User: Which surface does this nanobody cover on its target, an MGMT family protein from Vibrionaceae?

Target: MKWNQLLDLLKSSLPLGSITTYGELSDHLFGHREGGQSVRSMLQAAVDSDFTNSRFTNRVIYTNGKVADVNGQIYQLEAEGIEIKDNRVDLSKVKLVTF

Starting nanobody: QVQLVESGGGMVQPGGSLRLSCAASGFTFSFYRMSWVRRAPGKGPEWVSTIAVVPGSTNYADSVKGRFTISRDNAKNTLYLQMNSLKPEDTALYYCAASLRRNTPDHWGQGTQVTVSS

The predicted pose of the binder on its target:
């Protein structure tokens, strides 16, 4: 799968105020949860192509709820109504998209 | 209009082979995990096989491992199931299913009948 196809999936699946995780995307794409680095590389390729793609890639966080705060991620998620405490999202309190 | 249309079923002797196809339309096929599910007479649905979005990432029920091969062609919006070394217990109505969300297929086909009998 190419990064533009993954970006199109995020655009269609992740409305404003929702999130998913690298583990969920890895499981959906590859059938296992160990492909997080491949997912992250594709998301970075999307951002490198056009920084405005970060609007969609910022809705992907670590499987344990951790937020790495690259590309303005924390600022965006808080503006979308997602509470972040100590660089972490409580996955039980958000619109978590599971694949 | 979403459609999944299975074909390739029929009657075959034990030990024989069949290839099922599932033609998809009305949705972005390449976004979806695809599965085969079968229903034998008088029984509930039984999961057979799943292929992930990336081709080559496949899983099978123990009862069909080594005999069945799932594949997909995203350019043709088509899912396949190659069934070899068929047994009478493989007799069932075979459905394809498309899943984007966890735990529940979003779309189902109508099924194609496979009958393995002398």
């Amino acid at each position: 799968m190419k990064w533009n196809q993954l970006l199109d999936l995020l655009k269609s699946s992740l409305p404003l105020g929702s999130i998913t995780t690298y583990g969920e995307l890895s499981d959906h794409l590859f059938g296992h949860r160990e492909g997080g680095q491949s997912v992250r590389s594709m998301l970075q390729a999307a951002v490198d192509s056009d920084f405005t793609n970060s609007r969609f890639t910022n809705r992907v966080i670590y499987t344990n709820g951790k937020v790495a705060d690259v590309n303005g991620q924390i600022y965006q998620l808080e503006a979308e109504g997602i509470e972040i405490k100590d660089n972490r999202v409580d996955l039980s309190k958000v619109k978590l998209v599971t694949f | 209009q979403v459609q999944l249309v299975e074909s390739g079923g029929g009657m075959v002797q034990p030990g024989g082979s069949l290839r099922l196809s599932c033609a998809a339309s009305g949705f972005t096929f390449s976004f979806y995990r695809m599965s085969w599910v079968r229903r034998a007479p008088g029984k509930g649905p039984e999961w057979v096989s799943t292929i992930a979005v990336v081709p080559g990432s496949t899983n099978y029920a123990d009862s069909v491992k080594g005999r069945f091969t799932i594949s997909r062609d995203n350019a043709k919006n088509t899912l396949y199931l190659q069934m070899n070394s068929l047994k009478p217990e493989d007799t069932a109505l075979y459905y394809c299913a498309a899943s984007l969300r966890r735990n529940t297929p979003d779309h189902w086909g109508q099924g194609t009948q496979v009958t393995v009998s002398s």

Reply: It covers a largely helical patch, including target Asp8, Leu9 and His28 to Phe30, and reaches the target's tail at Thr98 and Phe99. Numbering is sequential along each chain, with no antibody scheme. Every structure and binding effect here comes from computation rather than experiment. Each mutant is compared with the template, meaning the best design so far.

User: Binder Val54, in CDR2, rests on target Leu29 and Phe30 and shares a backbone hydrogen bond with Leu29. Does Val54Phe favour or disfavour binding?

Reply: It is predicted to favour binding, and this mutant becomes the template. Phe54 keeps those contacts and adds target Lys2, Gln5 and Met42, while the backbone of binder Ser30 gains a hydrogen bond to Gln5. The ring probably fills space that valine cannot reach.

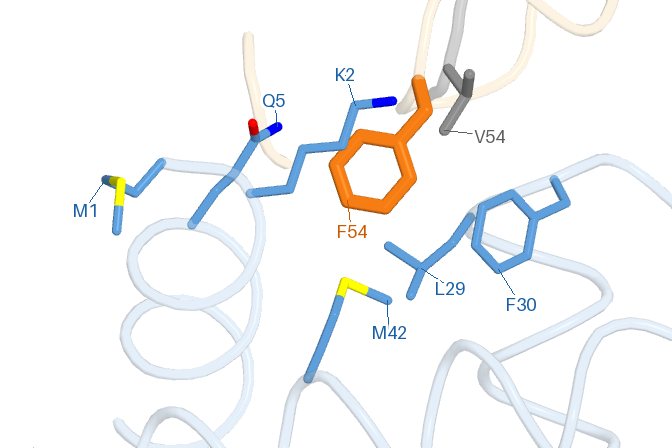
Val54Phe near target Lys2, Gln5, Leu29, Phe30 and Met42, with the old side chain gray, the new one orange and target residues blue. Each close-up shows one of several predicted models, with close polar atoms joined by dashes; only those that persist from model to model count as bonds in the text.

User: Binder Leu100, in CDR3, leans against target Phe99. Is Leu100Arg an improvement?

Reply: No, it is a predicted regression, so the template stands. Arg100 hydrogen-bonds to target Ser12 and Ser13, and binder Val53 gains a backbone bond with target His28. In this setting, those bonds apparently do not repay the lost hydrophobic contact with Phe99.

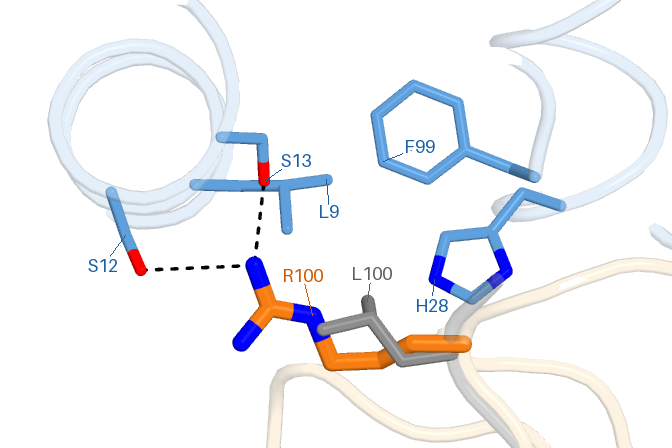
Leu100Arg beside target Ser12, Ser13 and Phe99.

User: Binder Arg101 only grazes target Ser13, Val97, Thr98 and Phe99. Does Arg101Phe strengthen or weaken the complex?

Reply: Neither, as modelled, and the template keeps Arg101. The ring settles against Ser13, Val97 and Phe99, a plausible home for an aromatic group. The contacts do not explain why that brings no gain.

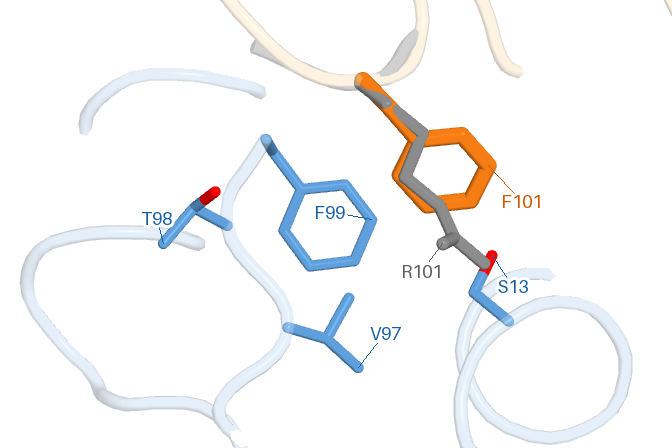
Arg101Phe beside target Ser13, Val97, Thr98 and Phe99.

User: Binder Tyr32, in CDR1, brushes target His28, and Arg101 still has its glancing contacts. Is Tyr32Asp with Arg101Thr predicted to improve on the template?

Reply: No, it is a large step backward in the prediction, and both edits are dropped. The mutant cannot be placed reliably on the target. Tyr32 might support its loop's shape, but neither edit can be blamed individually.

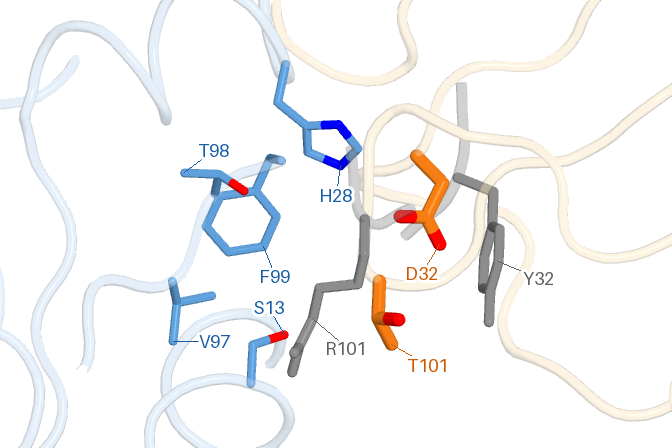
Tyr32Asp and Arg101Thr laid onto the template's pose, near target Ser13, His28 and Val97 to Phe99.

User: Binder Ser57 lies against target Phe30 and hydrogen-bonds to its backbone, while Leu100 meets target Phe99. With Ser57Glu and Leu100Tyr, would the binder hold more firmly?

Reply: No, it is expected to hold less firmly, so neither is kept. Glu57 touches target Phe30 and His32 but lacks the hydrogen bond. Tyr100 leaves Phe99 for target Leu9 and bonds to Ser13. Either lost contact could account for the decline.

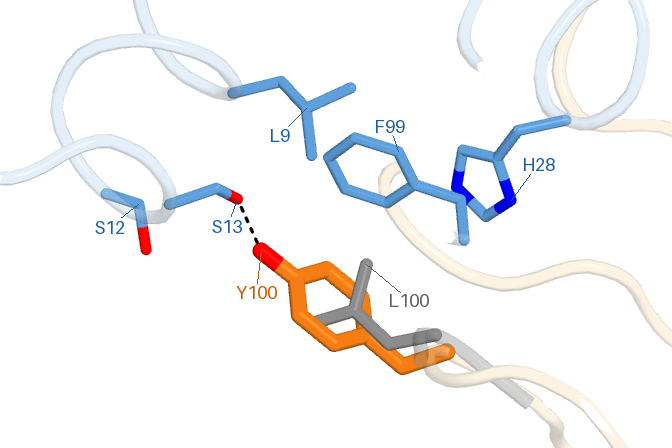
Leu100Tyr among target Leu9, Ser13 and Phe99.

User: Binder Ser30 bonds to target Gln5 through its own backbone. Does Ser30Thr favour or disfavour binding?

Reply: It does neither in the prediction, and the template is unchanged. Thr30 keeps the bond and adds some packing against Gln5. A backbone bond presumably works equally well with either small side chain.

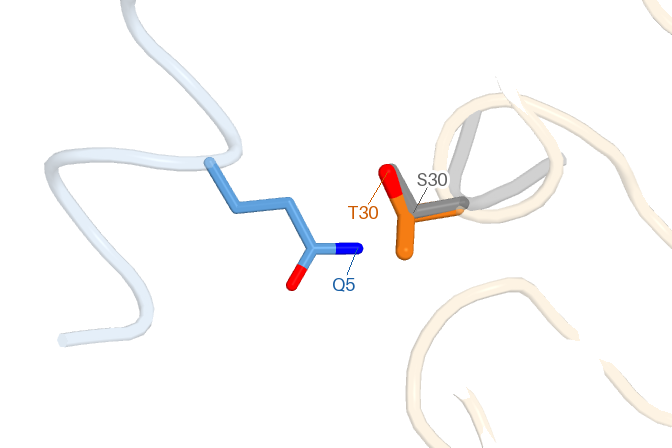
Ser30Thr next to target Gln5.

User: Binder Arg33 both presses against target His28 and hydrogen-bonds to it. Does Arg33His improve binding?

Reply: No, the computed result is a large regression, so Arg33 stays. No trustworthy binding arrangement emerges. Histidine is shorter and usually neutral, so it may be unable to reproduce arginine's hold on His28.

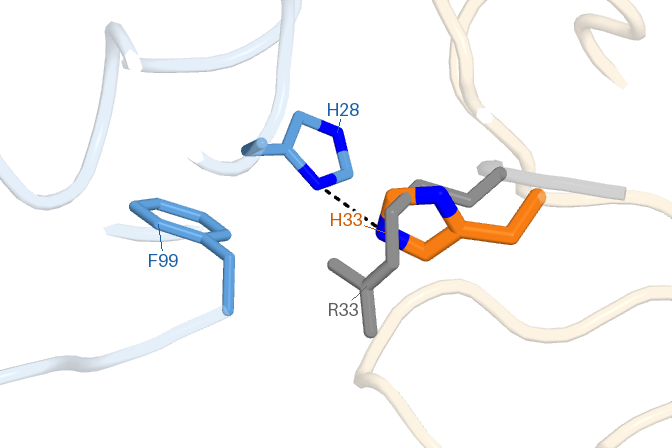
Arg33His with target His28 and Phe99.

User: Binder Phe54 contacts target Lys2, Gln5, Leu29, Phe30 and Met42. Does Phe54Gln strengthen or weaken the complex?

Reply: It weakens the modelled complex and is set aside. Gln54 retains only the Phe30 contact and the backbone bond with Leu29. Binder Val53 picks up target Met1, but binder Ser30 loses its bond to Gln5. A flexible polar side chain seems a poor match for this largely hydrophobic site.

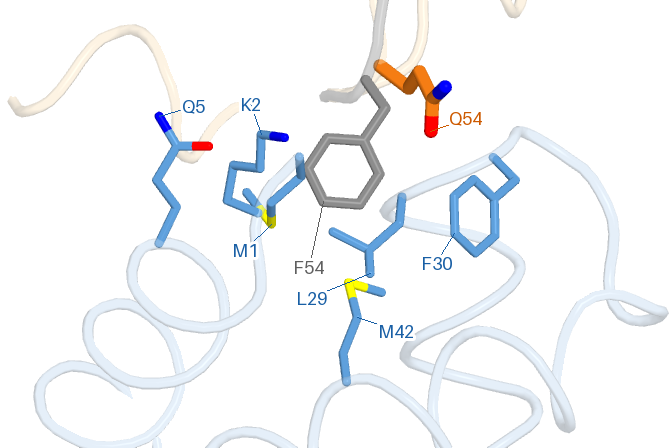
Phe54Gln among target Met1, Lys2, Gln5, Leu29, Phe30 and Met42.

User: Binder Leu100 sits on target Phe99, and Arg101 skims target Ser13 and the tail. Are Leu100Arg and Arg101Phe together predicted to improve on the template?

Reply: Yes, this is a predicted improvement, and both edits enter the template. Arg100 bonds to target Ser12 and Ser13, now including Ser12's backbone, while Phe101 lies against Ser13, Val97 and Phe99. Backbone bonds also form from binder Val53 to target His28 and from binder Arg102 to target Thr98. Separately, Leu100Arg is unfavourable and Arg101Phe neutral. Perhaps the ring takes over covering Phe99, letting arginine engage the serines without that cost.

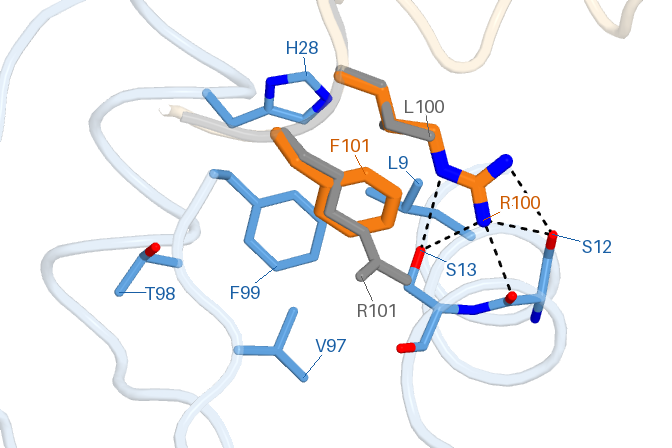
Leu100Arg and Arg101Phe with target Ser12, Ser13, Val97 and Phe99.

User: Binder Phe101 now nestles against target Ser13, Val97 and Phe99. With Phe101Leu, would the binder hold more firmly?

Reply: No, its predicted hold is far weaker, so Phe101 remains. Leucine hardly reaches the target's tail, and binder Arg100 loses its bonds to Ser12. This suggests that hydrophobicity alone is insufficient, and that the ring helps position its neighbour.

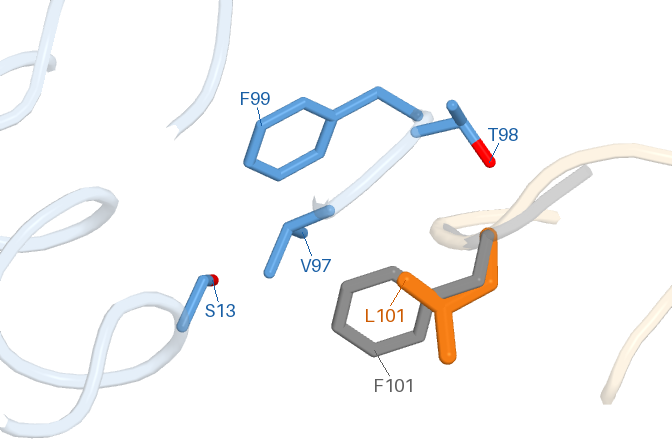
Phe101Leu near target Ser13, Val97, Thr98 and Phe99.

User: Binder Ser57 still touches target Phe30 and bonds to its backbone. Does Ser57Gly favour or disfavour binding?

Reply: It favours binding in the model and joins the template. Gly57 gives up that bond and most of the contact, but binder Asn59 gains a hydrogen bond to the backbone of target Gly31. Removing the side chain may let CDR2 settle into a better fit.

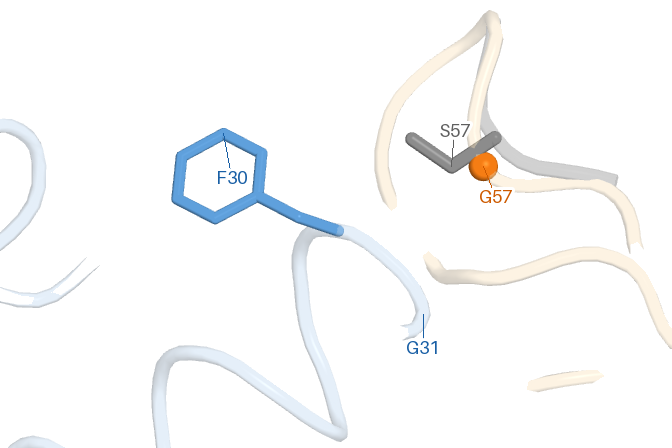
Ser57Gly beside target Phe30 and Gly31.

User: Binder Phe54 spans target Lys2, Gln5, Leu29, Phe30 and Met42, and Arg100 bonds to target Ser12 and Ser13. Do Phe54Val and Arg100Leu together strengthen or weaken the complex?

Reply: They are predicted to weaken it greatly, and the template stands. Val54 reaches only Leu29 and Phe30, while Leu100 trades the serines for target Phe99. Binder Phe31 also loses contact with Ser12, and binder Asn59 its bond to Gly31. Both reversions probably contribute, though their shares are unknown.

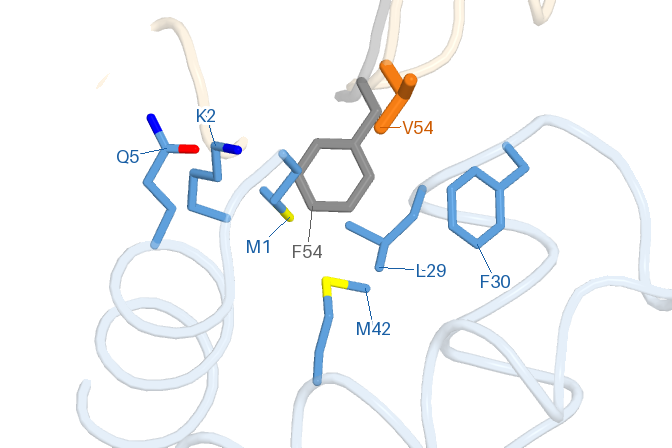
Phe54Val among target Lys2, Gln5, Leu29, Phe30 and Met42.

User: Binder Phe54 has those same contacts, and Arg102 pairs backbone to backbone with target Thr98. Is Phe54Ile with Arg102His predicted to improve on the template?

Reply: No, it computes as a large step backward, and neither edit is kept. Ile54 holds target Leu29 and Phe30 and adds Met1, but misses Lys2, Gln5 and Met42. His102 hydrogen-bonds to Thr98 without the backbone pairing. Losing the ring is a plausible cause, but the histidine may matter too.

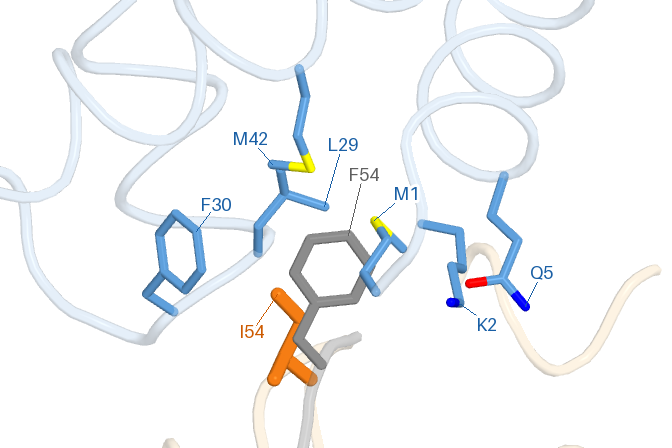
Phe54Ile near target Met1, Lys2, Gln5, Leu29, Phe30 and Met42.

User: Binder Ser30 has its backbone bond to target Gln5, and binder Ser99 scarcely meets target His28. With Ser30Thr and Ser99Thr, would the binder hold more firmly?

Reply: Yes, it is expected to hold more firmly, and this mutant becomes the template. Both threonines keep the serines' contacts, while binder Asn103 gains a backbone bond with target Phe99. Ser30Thr is neutral on an earlier template, so branched Thr99 may be steadying CDR3, but no mutant tests it alone.

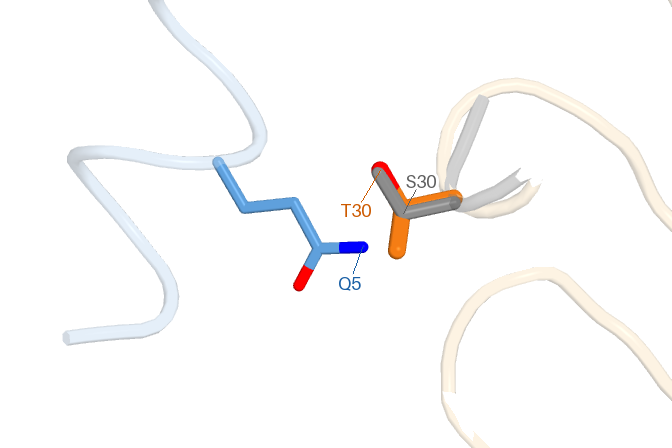
Ser30Thr alongside target Gln5.

User: Binder Phe31 lies across target Asp8, Leu9 and Ser12, and its backbone bonds to target His28. Is Phe31Leu an improvement?

Reply: No, a regression is predicted, so Phe31 stays. Leucine keeps those contacts except Ser12. Binder Arg100 picks up target Leu9 and Phe99 but loses its bonds to Ser13 and the Ser12 backbone. The larger ring probably helps keep the arginine aligned.

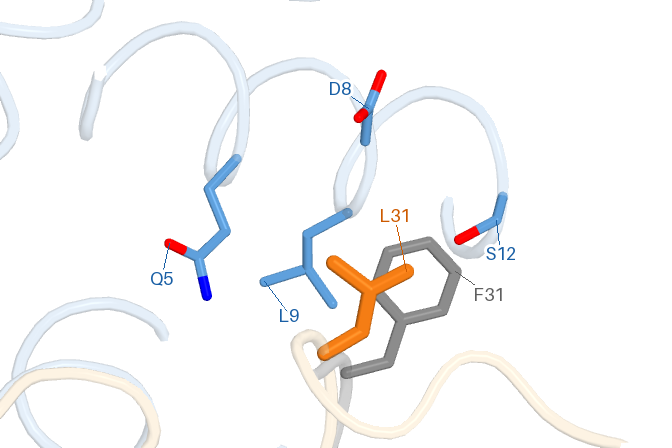
Phe31Leu against target Gln5, Asp8, Leu9 and Ser12.

User: Binder Arg100 hydrogen-bonds to target Ser13 and to both the side chain and backbone of Ser12. Does Arg100Thr strengthen or weaken the complex?

Reply: It sharply weakens the modelled complex, so Arg100 is retained. Thr100 makes only faint contact with target His28, Thr98 and Phe99, and seems too short to reach the serines. Binder Arg33 gains a salt bridge with target Asp27 and a bond to Phe99's backbone, which apparently fail to compensate.

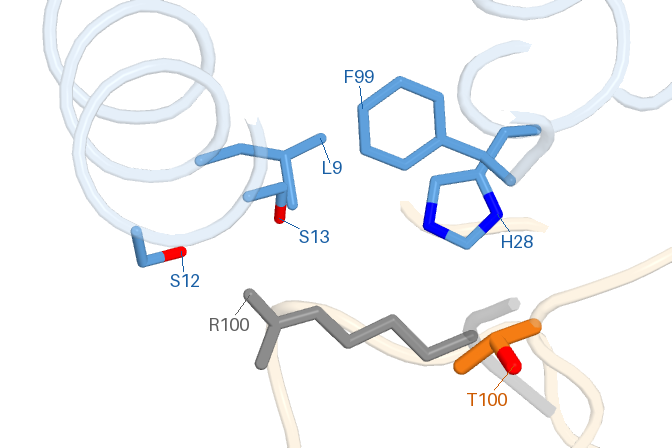
Arg100Thr with target Ser12, Ser13, His28 and Phe99.

User: Which design is best overall?

Reply: The current template, carrying Ser30Thr, Val54Phe, Ser57Gly, Ser99Thr, Leu100Arg and Arg101Phe. It is predicted to bind far better than the starting nanobody, and its interface is modelled with confidence.

Final nanobody: QVQLVESGGGMVQPGGSLRLSCAASGFTFTFYRMSWVRRAPGKGPEWVSTIAVFPGGTNYADSVKGRFTISRDNAKNTLYLQMNSLKPEDTALYYCAATRFRNTPDHWGQGTQVTVSS

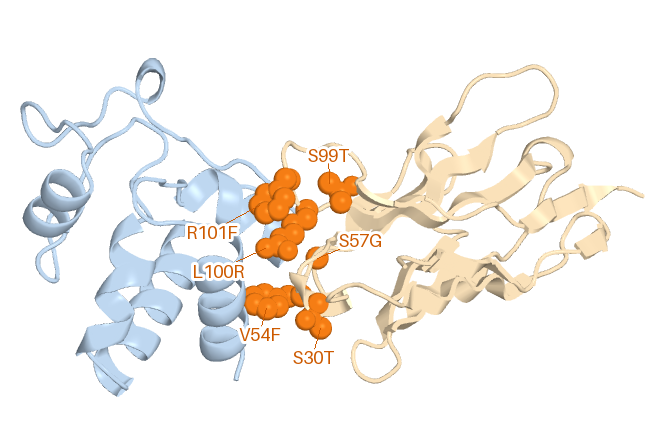
The whole final complex, with the target pale blue, the binder pale orange and side chains that differ from the start as orange spheres.

User: What does this target want from a binder?

Reply: The predictions favour aromatic rings at three binder positions: Phe54 among target Lys2, Gln5, Leu29, Phe30 and Met42; Phe31 across target Asp8, Leu9 and Ser12; and Phe101 against target Ser13, Val97 and Phe99. They also favour long hydrogen-bond donors, with binder Arg33 at target His28 and binder Arg100 at target Ser12 and Ser13. Arg100 helps only with Phe101 beside it, so neighbouring edits are worth judging together.

Backbone hydrogen bonds tie binder Val53 and Phe54 to target His28 and Leu29, and binder Arg102 and Asn103 to target Thr98 and Phe99. Glycine is favoured at binder position 57, and threonines at 30 and 99 as a pair, possibly through loop shape.

The predictions argue against replacing the rings with smaller aliphatic side chains, putting glutamine at position 54, or shortening Arg33 or Arg100. Tyr32Asp, Ser57Glu, Leu100Tyr, Arg101Thr and Arg102His appear only in disfavoured double mutants, so their individual effects remain uncertain.